A phenylalanine sits on a beta strand, its flat, oily ring among the smaller hydrophobic side chains of our site. It belongs to the Fe2OG dioxygenase domain of Rmet_3078, a PKHD-type hydroxylase from Cupriavidus metallidurans.

Here is that target: IVYPPMFNRYSEGMTFGLHVDGGVRLHPHNGRKLRTDVSATLFLSDPASYDGGELQIEDTYGVHSVKLAAGDMVVYPSTSLHQVKPITRGVRVGCFFWIQS

And here is the 94-residue minibinder we start from: GEWEAESPPKETQRVDYPDGTVELDFELNVRDEKTGERLLVELRASFKIDPKSPIQTVKMEMLTEIDDPEESRKIKALMFAAIVEAILDVIRNQ

In silico complex, binder last:
Amino acid sequence: IVYPPMFNRYSEGMTFGLHVDGGVRLHPHNGRKLRTDVSATLFLSDPASYDGGELQIEDTYGVHSVKLAAGDMVVYPSTSLHQVKPITRGVRVGCFFWIQS
Amino acid sequence: GEWEAESPPKETQRVDYPDGTVELDFELNVRDEKTGERLLVELRASFKIDPKSPIQTVKMEMLTEIDDPEESRKIKALMFAAIVEAILDVIRNQ
Repeated sequence: IVYPPMFNRYSEGMTFGLHVDGGVRLHPHNGRKLRTDVSATLFLSDPASYDGGELQIEDTYGVHSVKLAAGDMVVYPSTSLHQVKPITRGVRVGCFFWIQS
Repeated sequence: GEWEAESPPKETQRVDYPDGTVELDFELNVRDEKTGERLLVELRASFKIDPKSPIQTVKMEMLTEIDDPEESRKIKALMFAAIVEAILDVIRNQ
């Protein structure tokens, strides 16, 4: 199931701080972790048209910095810490989805 | 205008490469709800499956040319929403 897409627009000075998307972990005593949702980001701006705005995604061993060509997308676990680095020039337009499995 | 999918996407071709790259072609029938214009849109999605990484990058290329950049952007977003589950199914079934 794909939730409705959310368009976003970041202009100079805008950012989105480190966070996780949905994903509920239920493990109080005897339950296994609930399977978390998958997040997807579609890049809609030419990367040469803006500075900053990388999607940074953390995993156990490091940080992945993602800034893709217009029309490309990245898929990652909703439980991963991530952020959008500040835009310092231009405009970053994107589209964000949550996918439940 | 305001584009909507008239049907689920159809996967029309898949190529698996030895380096783990998968190429999928999709067709989607779309309709502009304001004008009634209909298009058959074709898109190629390419991604490399890395079983050790939770992060997957998908390169997408519209095979159907759409002259108006604003309309092209809207249709790309619609295609993305329509095909993302199919791409995830391929990743999971590797």

Every structure and effect we discuss comes from computation, not from experiment. Each mutant is built on the best design so far, which we call the reference, and is compared with it.

We begin with I55W, in a binder loop. The starting design has no reliable placement on the target, so we cannot say what I55 touches. I55W is predicted to weaken binding. The bulky tryptophan leaves the placement unresolved, and no contacts explain the loss.

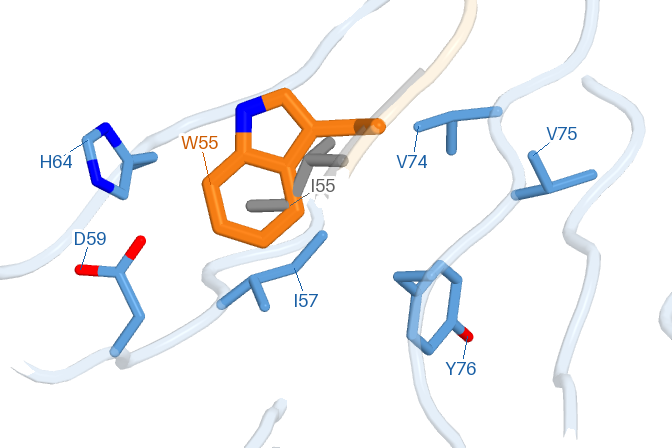
Binder I55W near target I57, H64 and V74, with the old side chain gray, the new one orange and target residues blue. Throughout, dashed lines are the polar contacts of just the one model drawn; a bond that most other predictions lack is treated as absent in the text.

V84A trims a valine on the binder's helix, its partners likewise unknown. For the modelled complex, this is an affinity-neutral change. The binder still has no settled position, and we keep valine.

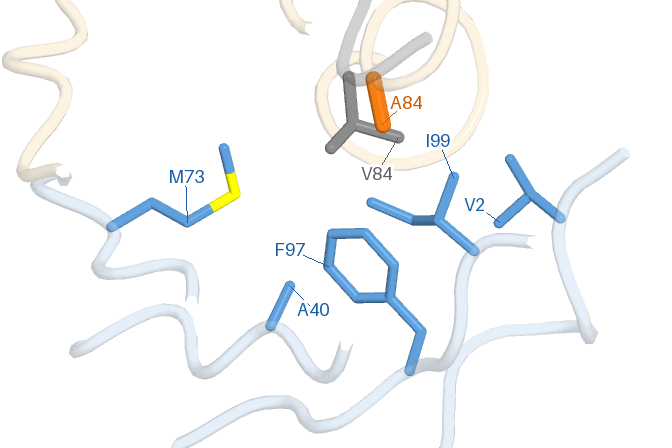
Binder V84A near target M73, F97 and I99.

R73K exchanges one positive side chain for another on that helix, again with no contacts to go on. Taken on its own, it appears binding-neutral in the prediction. The docking remains uncertain, and arginine stays.

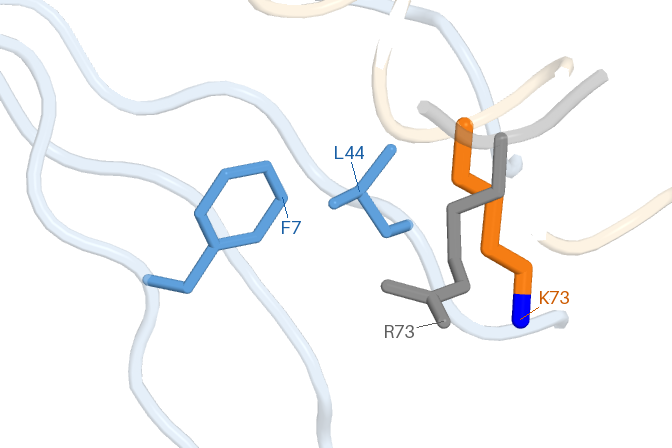
Binder R73K near target F7 and L44.

E85I replaces a helix glutamate, which has no assigned partner, with a hydrophobic residue. Engineered into the reference, the mutation leaves predicted binding about where it was. The added oily surface brings no definite pose, so we leave it behind.

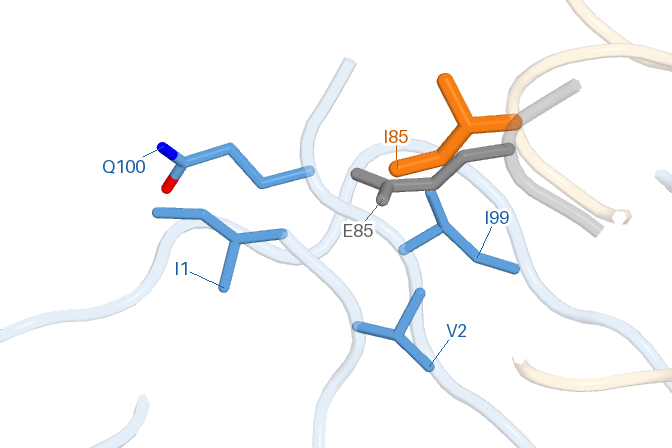
Binder E85I near target I1, V2 and I99.

V58R puts a long, charged side chain on the binder's fifth strand, where the valine's contacts are undefined. It weakens computed binding. Valine generally suits strands well, but without a trustworthy pose the cause stays open.

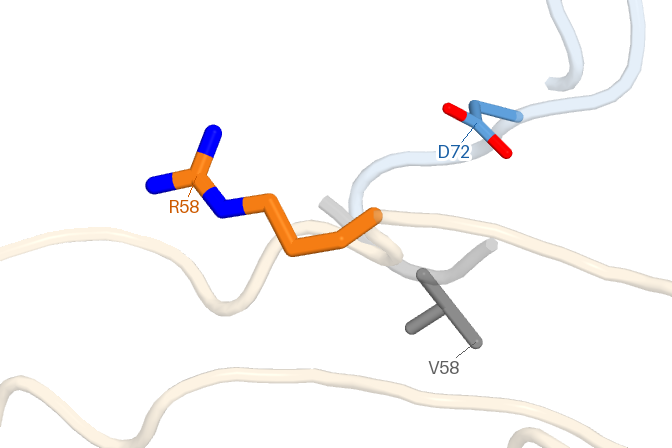
Binder V58R near target D72, with the old binder laid onto the new pose.

Next door, K59F swaps a lysine of unknown contacts for an aromatic ring. This variant is predicted to be affinity-reducing. Neither version docks convincingly, so the interface offers no explanation.

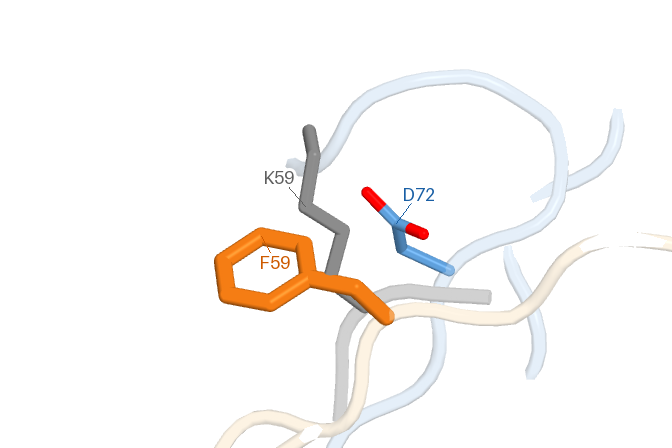
Binder K59F near target D72.

A81P puts proline into the helix, in place of an alanine with no established partner. On its own, it appears to favor binding in the model. We now have a credible pose, with P81 against target F97, our opening phenylalanine. Proline often packs well on aromatic rings, and it may also bend the helix into a better fit. This mutant becomes the reference.

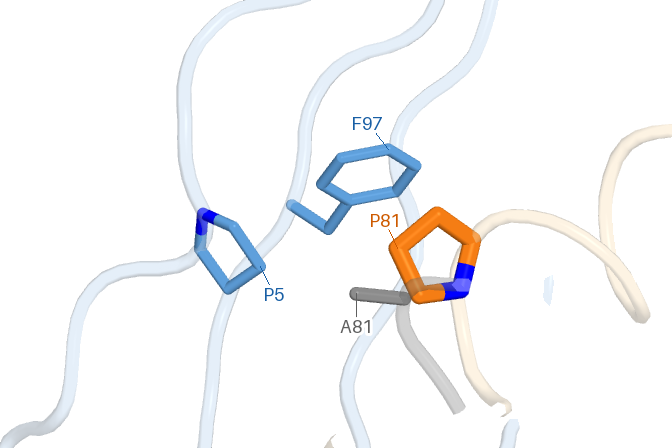
Binder A81P with target P5 and F97.

Back on the strand, T57K changes a threonine that rests against target L68 and V74. Built into the reference, the mutation greatly tightens predicted binding. K57 lies against target V66 and L68, and elsewhere binder E85 gains contact with target I99. No salt bridge appears, so the benefit plausibly comes from lysine's long hydrocarbon stem lying across hydrophobic residues. We carry T57K+A81P forward.

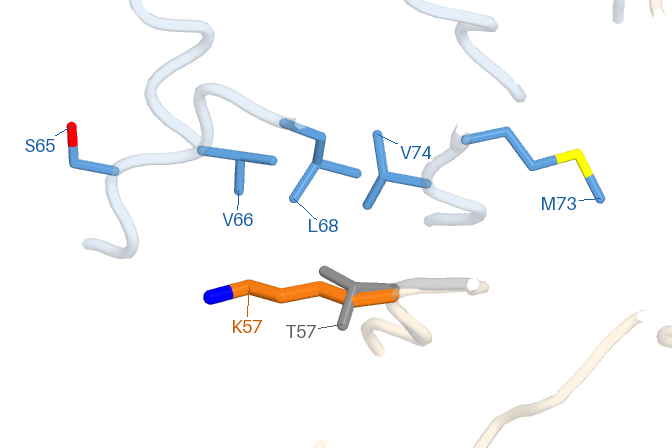
Binder T57K with target V66, L68 and V74.

V58I adds one carbon to a valine that both touches target M73 and shares a backbone hydrogen bond with it. V58I sharply weakens predicted binding. Isoleucine keeps those interactions and also reaches target V75, but binder E85 loses target I99. Perhaps the extra bulk pushes the helix away. Notice that a local gain in contact can accompany a worse design.

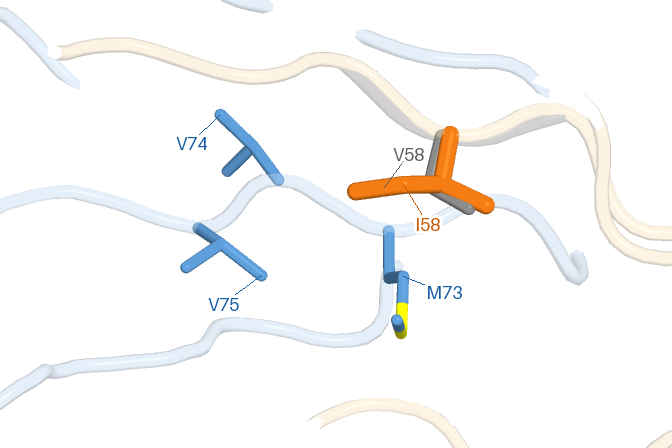
Binder V58I with target M73, V74 and V75.

Q56N shortens a glutamine whose backbone hydrogen-bonds to that of target V75. For the modelled complex, this is an affinity-reducing change. The bond survives, yet binder E85 again parts from target I99. Asparagine is generally less comfortable in strands, which might alter how the binder sits.

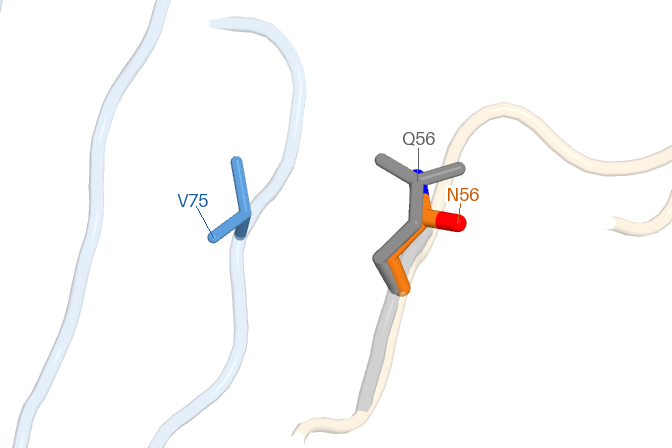
Binder Q56N with target V75.

On the helix, K76Y replaces a lysine that leans on target G71. Taken alone, it appears to disfavor binding in the calculation. Tyrosine still meets G71, and binder M60 gains packing against target D72, but binder K57 loses target L68 and binder R73 loses target A70. Accommodating the ring may disturb the neighboring interface.

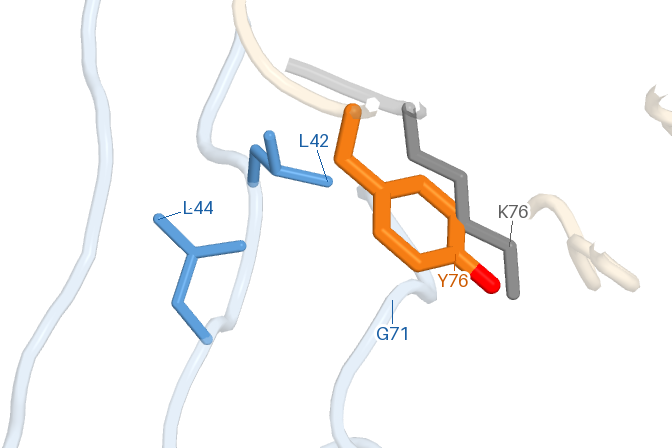
Binder K76Y with target L42, L44 and G71.

I55M revisits the loop, where isoleucine now nestles against target I57 and H64. Introduced into the reference, the mutation loosens predicted binding. Methionine keeps those partners and adds target V66 and V74, while binder K52 reaches target Y61. These contacts do not explain the loss. Since tryptophan also fares worse, albeit before a pose is established, the position may prefer a compact, branched shape.

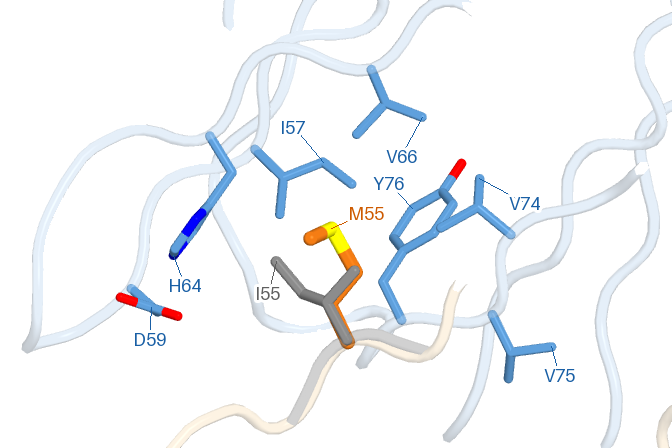
Binder I55M with target I57, H64, V66 and V74.

P81M puts a flexible chain in place of the proline that touches target P5 and F97. It is predicted to weaken binding severely, and the binder no longer has a dependable pose. Alanine gives none either, which suggests that proline's ring or backbone constraint matters more than hydrophobicity alone.

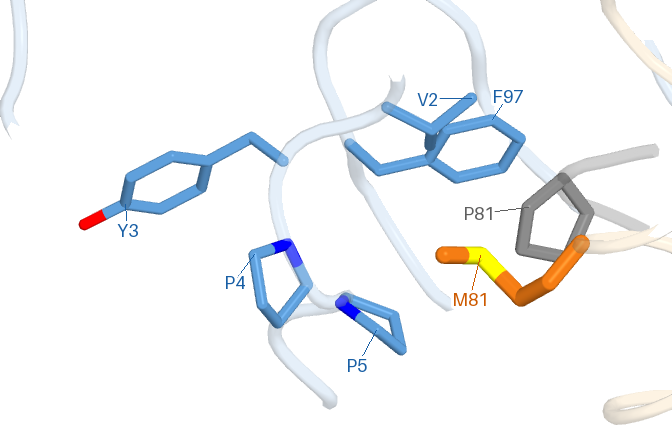
Binder P81M near target V2, P5 and F97.

F80A removes a binder ring that contacts target A40, T41, L42, M73, C95, F96 and F97. For the modelled complex, this is an affinity-enhancing change. A80 touches only F97. Binder P81 trades target P5 for V2, binder A77 loses target F7, and binder V84 loses target A40. The lost contacts do not account for a gain, though the large ring may have been crowded, with alanine letting the helix settle. The reference becomes T57K+F80A+A81P.

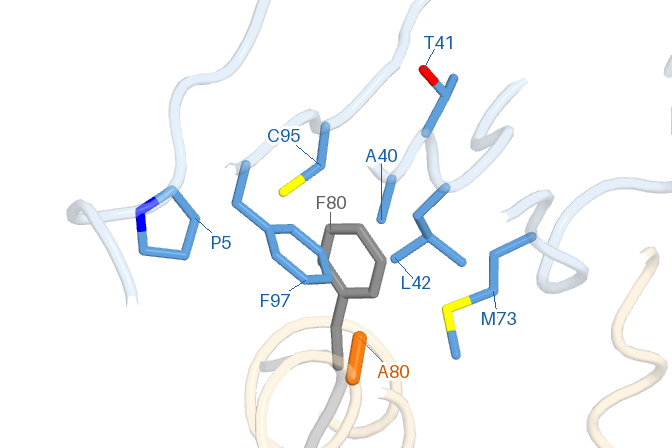
Binder F80A with target A40, L42, M73 and F97.

K59A cuts back the strand lysine that lies against target D72. By itself, it appears binding-neutral in the prediction. Alanine only grazes D72, so lysine's charge probably contributes little, although the earlier phenylalanine result warns that not every replacement is tolerated. We keep lysine.

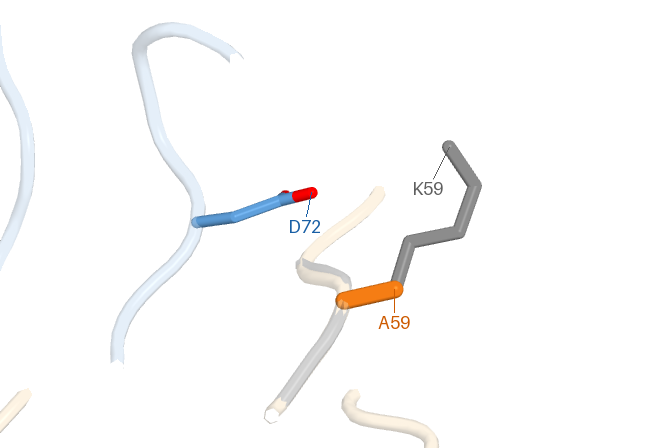
Binder K59A with target D72.

D89N removes the charge from a helix aspartate that has no consistent contact with the target. Engineered into the reference, the mutation preserves predicted binding. Asparagine finds no lasting partner either, as we might expect outside the interface, and the reference stands.

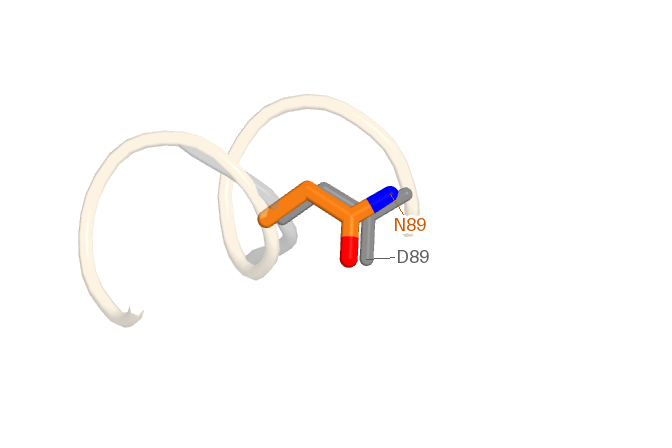
Binder D89N, with no target residue close enough to draw.

Our best design is therefore T57K+F80A+A81P. It has a confidently modelled interface and is predicted to bind far better than the start.

Here is its sequence: GEWEAESPPKETQRVDYPDGTVELDFELNVRDEKTGERLLVELRASFKIDPKSPIQKVKMEMLTEIDDPEESRKIKALMAPAIVEAILDVIRNQ

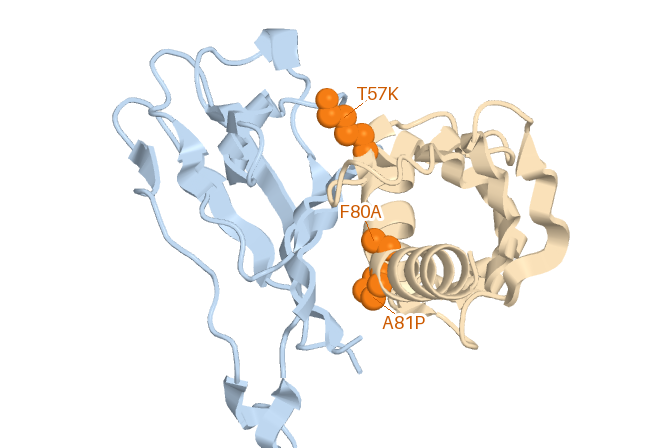
The whole final complex, with the target pale blue, the binder pale orange and the side chains that differ from the start as orange spheres.

So what does this target want? The predictions favor a binder that pairs a strand with the target's backbone and lays a helix across its hydrophobic surface. On the strand, binder Q56 and V58 hydrogen-bond to target V75 and M73, respectively, and the backbone of binder M60 bonds to target D72. The preferred binder side chains are isoleucine at loop position 55, glutamine at 56, a long-stemmed lysine at 57 against target V66 and L68, and a small, branched valine at 58.

On the helix, the predictions favor a small residue at 80 and proline at 81, both against target F97. Binder I83, V84 and L88 extend the hydrophobic contact, and binder E85 meets target I99, though these contributions are not tested in a settled pose. Charge seems dispensable at binder positions 59 and 89.

What the predictions discourage is extra bulk at binder positions 58, 76 and 80, methionine or tryptophan at 55, asparagine at 56, and losing the proline. On this surface, a side chain that fits appears to be worth more than one that simply touches more residues.